# Fitting a minibinder to inosine-5'-monophosphate dehydrogenase

The surface this binder covers is a patchwork of mostly loops and helix, with aromatic side chains set among polar and charged ones. It belongs to inosine-5'-monophosphate dehydrogenase from Gammaproteobacteria, and the sequence used may be just one domain of the enzyme.

Target sequence: MKGKTLLVKDVMSKDAFFVHPETSITQCVLGLAQHKLSGAPVADNYGQLIGFVSEQDMLPALVQSVYYCDEPRRVGDVMQSEVLTVNPNEHVLQVAKLMLEAKPKVYPVIEDNRLIGIITRRQVTTALIHSQEKCVPV

Starting binder: SLSADELRFLVNRVKFELMDASIDEAGDEEMSEYLKRLAEQVAAVKNDKEAFRALLEKLIEEFGGEEKYRKLVELFRFVVEQLQ

Co-folded model of the target and the binder:
């Protein structure tokens, strides 16, 4: 494995959970729980990435709904529009270095301005362990 | 026309709107369960553009006369237009 380059596309989740800005916060929360994710990419009808939404982003609106019985909010109301992304042809090690400096655990994978998957911190750390096995004497 | 990758974004959009409509029908268990089944049917045709279009055209006809579902039908019409 030392001589082999691991790319994001070799590790990423291709059929990953994603949402639309009009997706209700209810469905977003349920989908994140089902897929064991802390956040998800937000894409338009054409697959362009337009945001990212985390459990933390939704929490204030959920708390408010308990107290004030507000109209249900949509992902677009709470999502972050500036999103750290990675390219499928980037080295996994470069994504790992990005994760040392940045807090997100989930990164959208973008090619030609279109959402094609996600890569998670768990996927990166697992991939690095396998690379490490080639370098460690048994 | 739409690629296979673009189809999945429209399928996902429709599926979640049907699931939200099902929750809104909590007082009508039969309708709520029907809308859940429709969401499942939409997900099942995620790789079949013609089946997806045909399902939506059927749903437009079924729900198109009811003000309660106007926004849902507007989404169906929008998506059918994209599938041409």
């Amino acid at each position: 494995m030392k001589g082999k380059t691991l790319l994001v596309k070799d590790v990423m989740s291709k059929d990953a959970f994603f949402v639309h800005p009009e997706t209700s916060i209810t469905q977003c929360v349920l989908g994140l729980a089902q897929h064991k994710l802390s956040g998800a990419p937000v894409a338009d009808n054409y697959g362009q990435l337009i945001g990212f939404v985390s459990e933390q982003d939704m929490l204030p609106a959920l708390v408010q709904s308990v107290y004030y019985c507000d109209e249900p909010r949509r992902v677009g109301d709470v999502m972050q529009s500036e999103v750290l992304t990675v390219n499928p042809n980037e080295h996994v090690l470069q994504v790992a270095k990005l994760m040392l400096e940045a807090k997100p655990k989930v990164y959208p994978v973008i090619e030609d301005n279109r959402l094609i998957g996600i890569i998670t911190r768990r996927q990166v750390t697992t991939a690095l362990i396998h690379s490490q096995e080639k370098c460690v004497p048994v | 026309s739409l690629s296979a990758d673009e189809l999945r974004f429209l399928v996902n959009r429709v599926k979640f709107e049907l699931m939200d409509a099902s929750i809104d029908e909590a007082g009508d268990e039969e309708m709520s369960e029907y809308l859940k089944r429709l969401a499942e049917q939409v997900a099942a045709v995620k790789n079949d553009k013609e089946a997806f279009r045909a399902l939506l055209e059927k749903l437009i006809e079924e729900f198109g006369g009811e003000e309660k579902y106007r926004k849902l039908v507007e989404l169906f019409r929008f998506v059918v237009e994209q599938l041409q």

The 84-residue binder meets the target mainly through its first helix, with help from its fourth. Every structure and outcome here is a computed prediction, with no binding experiment behind it. Each variant makes replacements in the best binder so far, the incumbent, and is compared with it.

1. What does glutamate in place of Asp20 do to complex formation? It is predicted to disfavour it. On the first helix, Asp20 hydrogen-bonds to the target's Ser24 and Gln27 and forms a salt bridge with its Arg74. Glutamate keeps only the Ser24 bond, so the extra carbon probably carries the charge out of position.

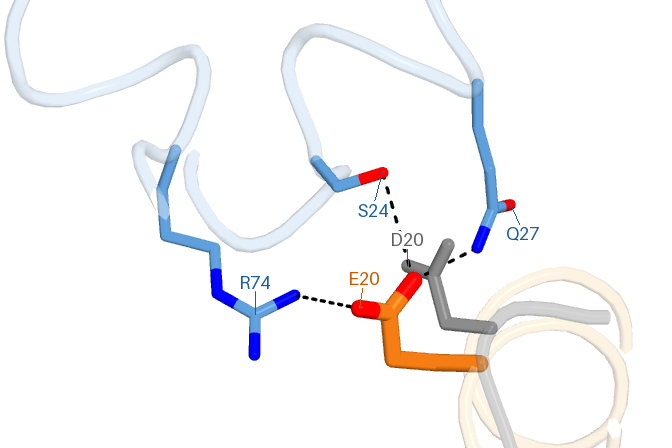
Glutamate in place of Asp20 near target Ser24, Gln27 and Arg74, with the old side chain gray, the new one orange and target residues blue. The close-ups each come from a single predicted structure, whose polar contacts are dashed; the text goes by what most predictions agree on, which may be fewer bonds.

2. Would you keep or drop a variant with serine in place of Asp5, tyrosine in place of Leu10, asparagine in place of Phe16 and aspartate in place of Lys71? Drop it; predicted binding suffers badly. No reliable bound arrangement emerges. In the incumbent, Leu10 touches target Asn45 and Phe16 rests against target Phe17, Thr23 and Gln27, while the other two have no steady partner. Losing the ring is a plausible cause, but simultaneous replacements share the blame.

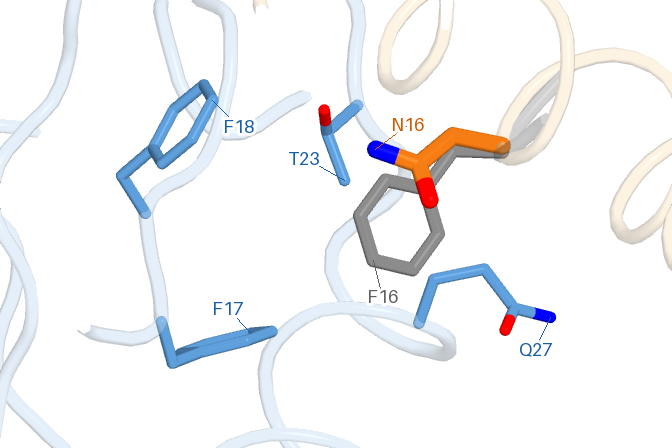
Asparagine in place of Phe16, laid onto the earlier pose, near target Phe17, Phe18, Thr23 and Gln27.

3. Is glutamate in place of Met19 a gain or a loss for binding? A loss, by prediction. This first-helix position trades contact with target Gln27 for a hydrogen bond to target His35, and the binder's Leu10 leaves target Asn45. In this setting, the new bond apparently does not repay the lost packing.

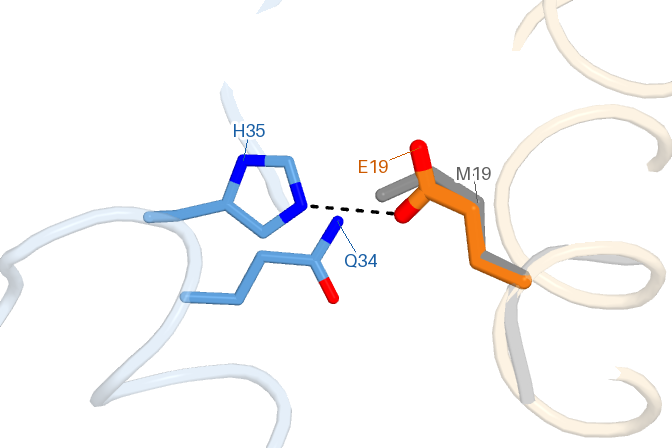
Glutamate in place of Met19 near target Gln34 and His35, with the old binder laid onto the new pose.

4. How does phenylalanine in place of Arg8 change affinity? It is expected to lower it. Arg8, early in the first helix, hydrogen-bonds to the backbone of target Leu115. The ring cannot make that bond and leans on target Phe18 instead, which seems a poor exchange. The starting design remains the incumbent.

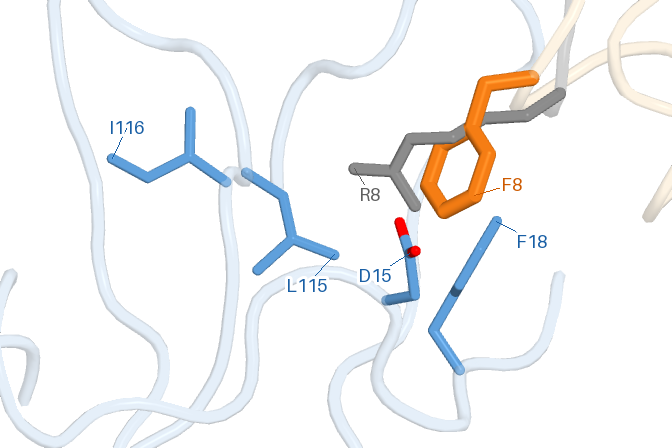
Phenylalanine in place of Arg8 near target Asp15, Phe18, Leu115 and Ile116.

5. What happens to complex formation with glutamate in place of Arg8, histidine in place of Arg13, and phenylalanine in place of both Met19 and Asp20? It is predicted to be favoured, and this variant becomes the incumbent. The binder shifts on the target. Phe20 gives up aspartate's salt bridge to lie against target Phe17, Thr23 and Gln27, while Phe19 covers target Leu30, Gly31 and Gln34. His13 keeps a hydrogen bond to target His20 and adds contact with the target's Phe18 and Asn45. Glu8 loses the backbone bond to target Leu115 and only grazes the surface. Broader nonpolar contact may explain the gain, though no single replacement can claim it.

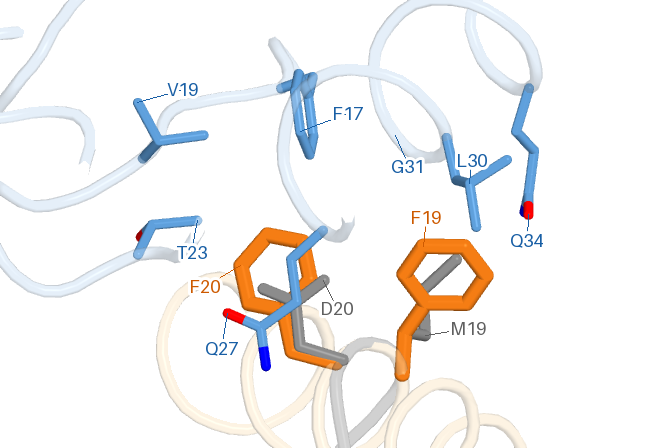
Phenylalanine in place of Met19 and Asp20 near target Phe17, Thr23, Gln27, Leu30, Gly31 and Gln34, with the old binder laid onto the new pose.

6. Would you keep leucine in place of Phe78? Drop it; modelled binding falls sharply. From the fourth helix, Phe78 reaches both Asn45 and Tyr46 in a target loop. Leucine reaches only Asn45, suggesting that the ring's contact with the tyrosine matters and that being hydrophobic is not enough.

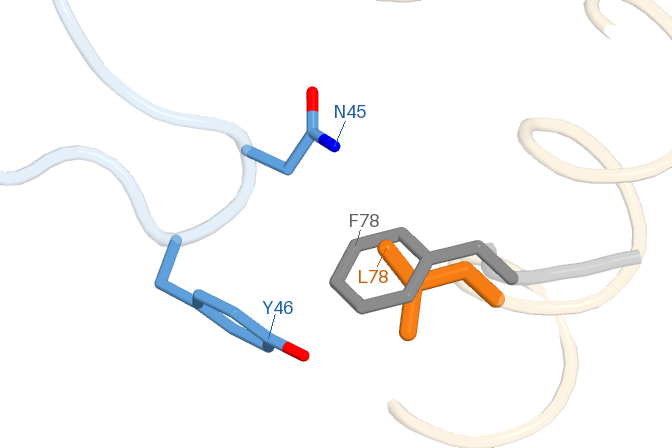
Leucine in place of Phe78 near target Asn45 and Tyr46.

7. Is aspartate in place of Phe20 a gain or a loss? A large predicted loss. Restoring the original residue removes the ring from target Phe17, Thr23 and Gln27, and the binder no longer docks convincingly. Aspartate worked in the starting pose, but the shifted one appears to depend on this nonpolar contact.

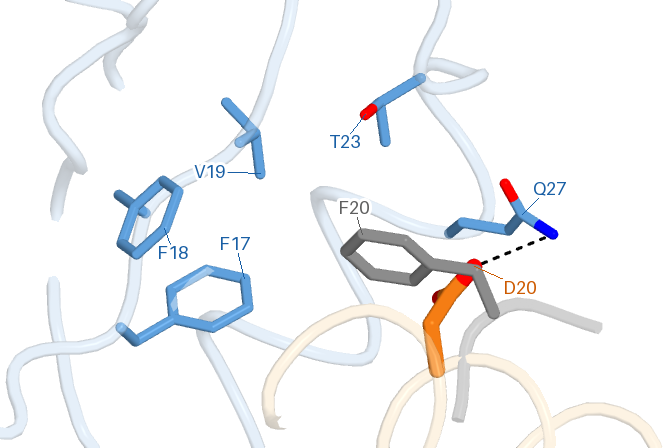
Aspartate in place of Phe20 near target Phe17, Phe18, Val19, Thr23 and Gln27.

8. How does asparagine in place of His13 affect affinity? Computed affinity drops steeply. His13 lies against target Phe18, His20 and Asn45, hydrogen-bonding to that histidine, whereas the variant has no trustworthy placement. Asparagine can form hydrogen bonds too, but is probably too small to span these neighbours.

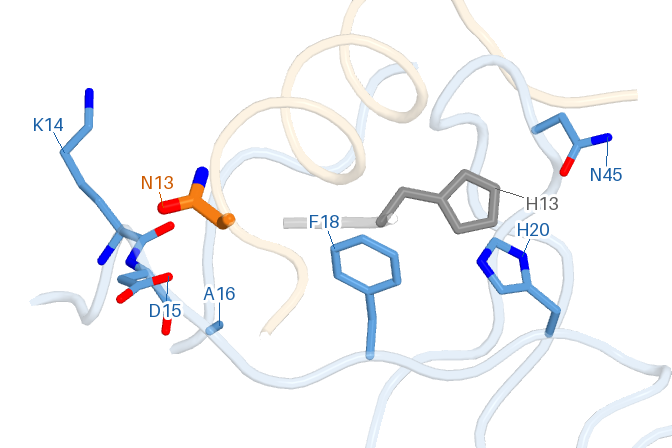
Asparagine in place of His13, laid onto the earlier pose, near target Phe18, His20 and Asn45.

9. How does complex formation fare with arginine in place of Glu6, methionine in place of Phe9, threonine in place of Leu10 and glutamate in place of Asp24? It is predicted to be strongly disfavoured. The model cannot settle on a complex. In the incumbent, Glu6 forms a salt bridge with target Arg114, Phe9 nestles among target Phe18, Asn45, Tyr46 and Gly47, Leu10 brushes target Asn45, and Asp24 hydrogen-bonds to target Gln27. Any of these disruptions could contribute.

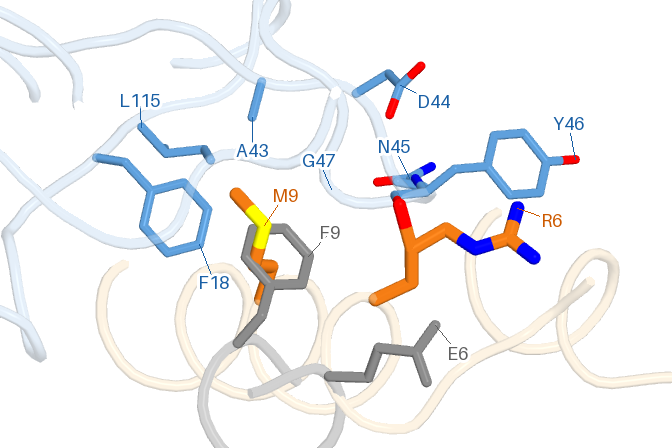
Methionine in place of Phe9 and arginine in place of Glu6 near target Phe18, Asn45, Tyr46 and Gly47.

10. Would you keep glutamate in place of Phe19? Keep it; predicted binding improves, making this the incumbent. The ring's contacts with target Leu30, Gly31 and Gln34 give way to a hydrogen bond with target His35. Binder Lys46 also gains a salt bridge to target Asp15, though Phe20 loses a backbone bond to target Gln27. Glutamate made the same His35 bond in variant 3 and lost, so its value seems to depend on the surrounding interface.

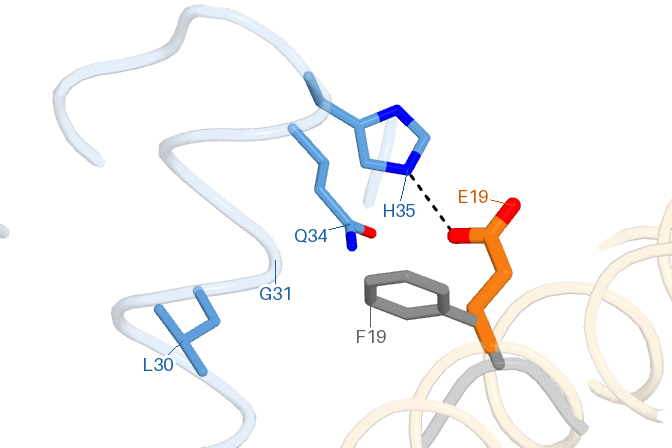
Glutamate in place of Phe19 near target Leu30, Gly31, Gln34 and His35.

11. Is methionine in place of Glu19 a gain or a loss? The prediction is a loss. Methionine only skims target Gln34, and both the bond to target His35 and binder Lys46's salt bridge disappear. The comparison in variant 3 has reversed, perhaps because methionine now has little to rest on.

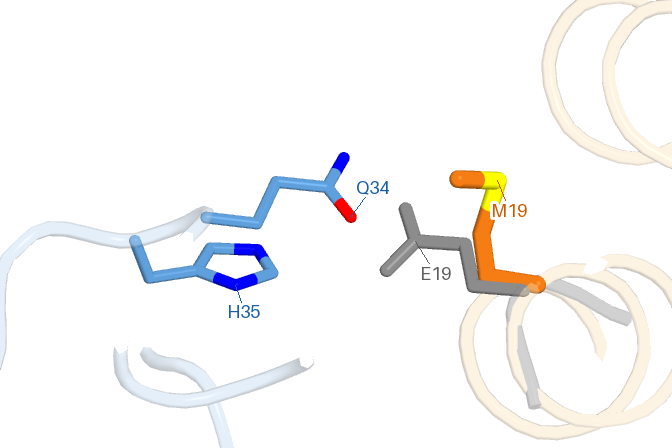
Methionine in place of Glu19 near target Gln34 and His35.

12. What does isoleucine in place of Phe20 do to affinity? It is expected to lower it greatly. The ring's contacts with target Phe17, Thr23 and Gln27 go, and no credible complex takes shape. Isoleucine is nonpolar but shorter and branched, so this patch likely needs the reach or flat face of a ring.

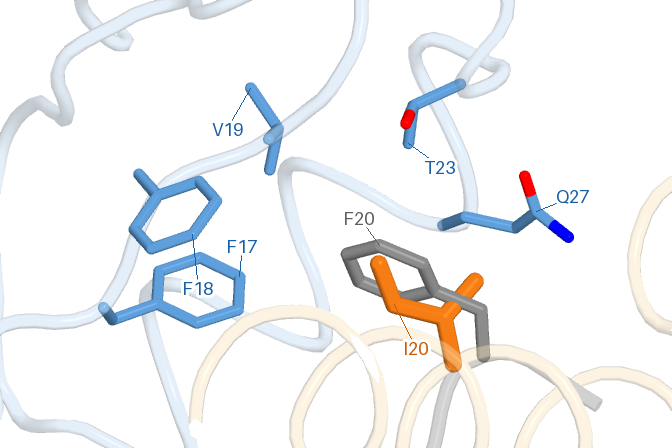
Isoleucine in place of Phe20 near target Phe17, Phe18, Val19, Thr23 and Gln27.

13. What does glycine in place of Asn12 mean for complex formation? It is predicted to leave it about the same, and the incumbent stays. Asn12 sits against target Phe18 from the first helix, and glycine hardly reaches it. That side-chain contact seems to contribute little.

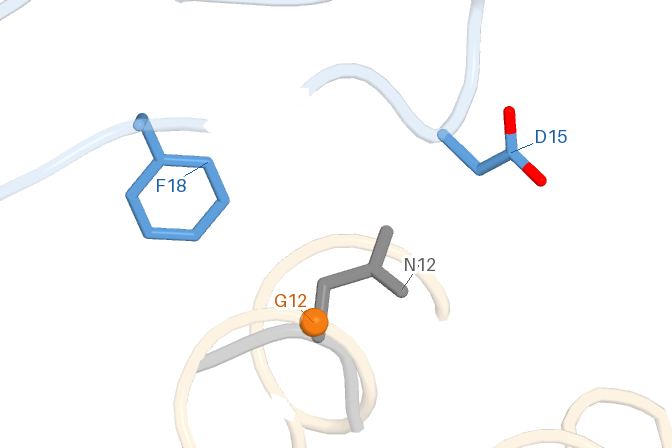
Glycine in place of Asn12 near target Asp15 and Phe18.

14. Would you keep glutamate in place of Phe16? Drop it; computed binding suffers severely. Phe16 fits among target Ala16, Phe17, Phe18 and His35, and with glutamate the binder's placement becomes uncertain. A carboxylate is costly to strip of water and probably suits this largely aromatic site poorly.

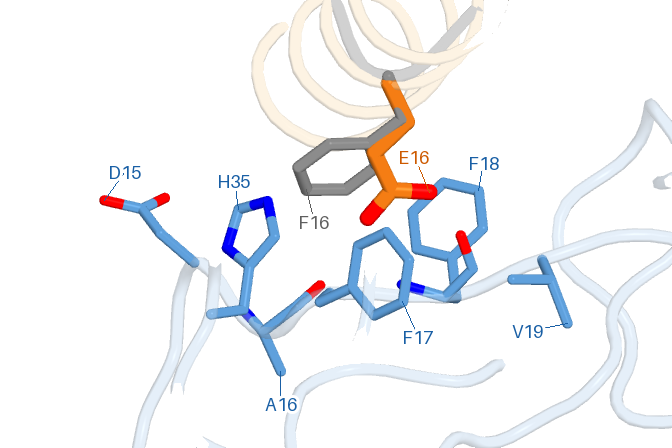
Glutamate in place of Phe16, laid onto the earlier pose, near target Ala16, Phe17, Phe18 and His35.

15. Is glycine in place of Glu17 a gain or a loss? It is modelled as a loss. Glu17's hydrogen bond to target His20 vanishes, as do binder Phe9's contact with target Ala43 and binder Lys46's salt bridge. A new bond from binder His13 to target Asn45 apparently fails to compensate. Glycine may also loosen the first helix.

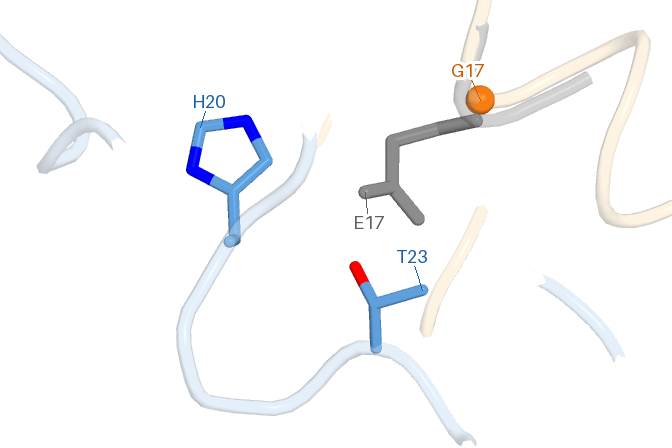
Glycine in place of Glu17 near target His20 and Thr23.

16. How does leucine in place of Phe16 change affinity? It lowers the predicted affinity. Leucine holds on to target Phe17 and Phe18 but misses the target's Ala16 and His35. Binder Asn12 moves from target Phe18 toward Asp15 and Ala16, and binder Phe9 leaves target Ala43. A smaller nonpolar side chain seems to fill the site only partly.

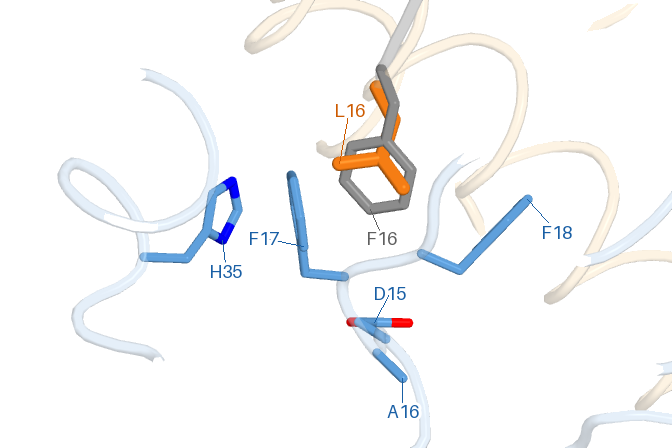
Leucine in place of Phe16 near target Ala16, Phe17, Phe18 and His35.

17. How does asparagine in place of Phe16, on its own, affect complex formation? It is predicted to disfavour it heavily. Without the ring against target Phe17, Phe18 and their neighbours, no dependable docking remains. Lacking a charge does not rescue a polar side chain here, which points to a need for nonpolar bulk.

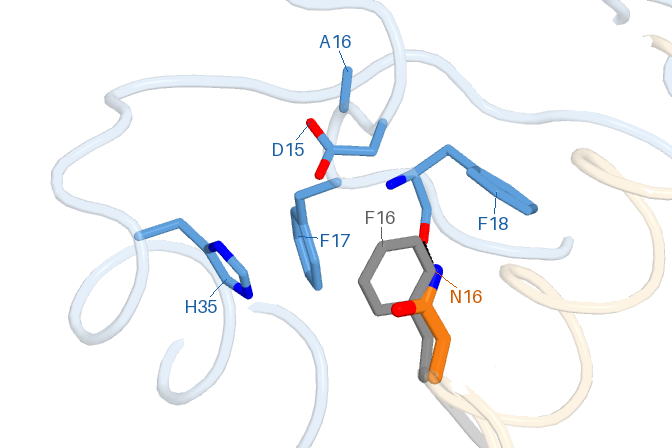
Asparagine in place of Phe16 near target Ala16, Phe17, Phe18 and His35.

18. Would you keep arginine in place of His13? Keep it; binding is predicted to improve, and it becomes the incumbent. By now His13 simply touches target Phe18 and Asn45. Arginine, the original residue, stretches across target Phe18 and His20 and hydrogen-bonds to target Asn45. Its length and flat, bond-donating tip plausibly supply what asparagine could not.

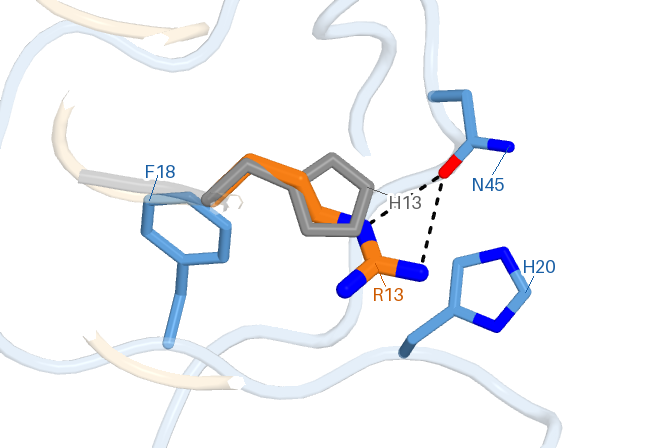
Arginine in place of His13 near target Phe18, His20 and Asn45.

19. Is arginine in place of Glu6 a gain or a loss? A predicted wash, so the incumbent stands. Glu6, near the start of the first helix, now scarcely meets target Arg114. Arginine bonds to the backbone of target Asn45 and Tyr46 and lies along that tyrosine, but brings a positive charge near Arg114. The effects may cancel.

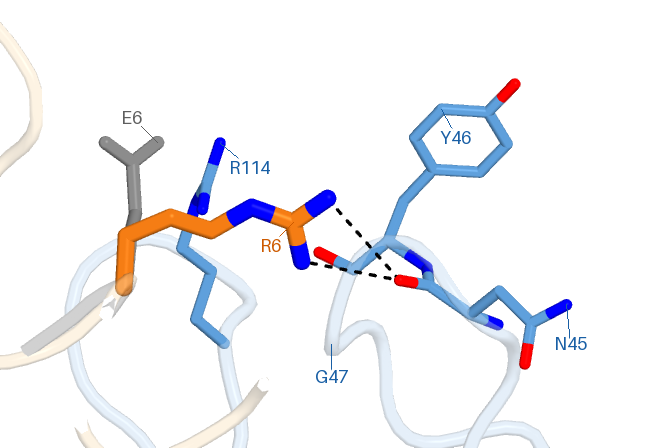
Arginine in place of Glu6 near target Asn45, Tyr46, Gly47 and Arg114.

The best design overall is variant 18, predicted to bind far better than the start and with a confidently modelled interface. Its net replacements are glutamate in place of both Arg8 and Met19, and phenylalanine in place of Asp20.

Final binder: SLSADELEFLVNRVKFELEFASIDEAGDEEMSEYLKRLAEQVAAVKNDKEAFRALLEKLIEEFGGEEKYRKLVELFRFVVEQLQ

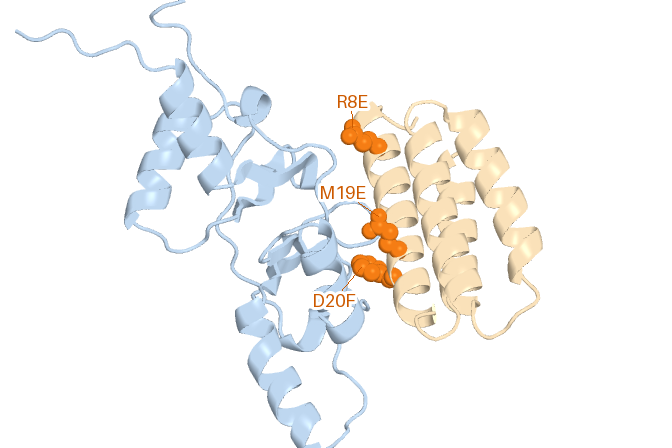
The whole final complex, with the target pale blue, the binder pale orange and side chains that differ from the start as orange spheres.

What does this target want? The predictions favour aromatic rings at the heart of the interface: binder Phe16 against target Phe17 and Phe18, binder Phe20 against target Phe17, Thr23 and Gln27, and binder Phe78 against target Asn45 and Tyr46. Binder Phe9 also contacts target Phe18 and the Asn45 loop, though it is never replaced alone.

Around the rings, they favour polar side chains with reach: arginine at binder position 13, glutamate at 17 and, once the binder has shifted, glutamate at 19 to meet target His35. Binder Glu8 forms a salt bridge with target Lys14, but its own contribution is untested. Positions 6 and 12 each tolerate the single replacement tried. In the final pose, the predictions argue against polar residues at 16 and 20, smaller aliphatic substitutes for the rings at 16, 20 and 78, asparagine at 13 and glycine at 17.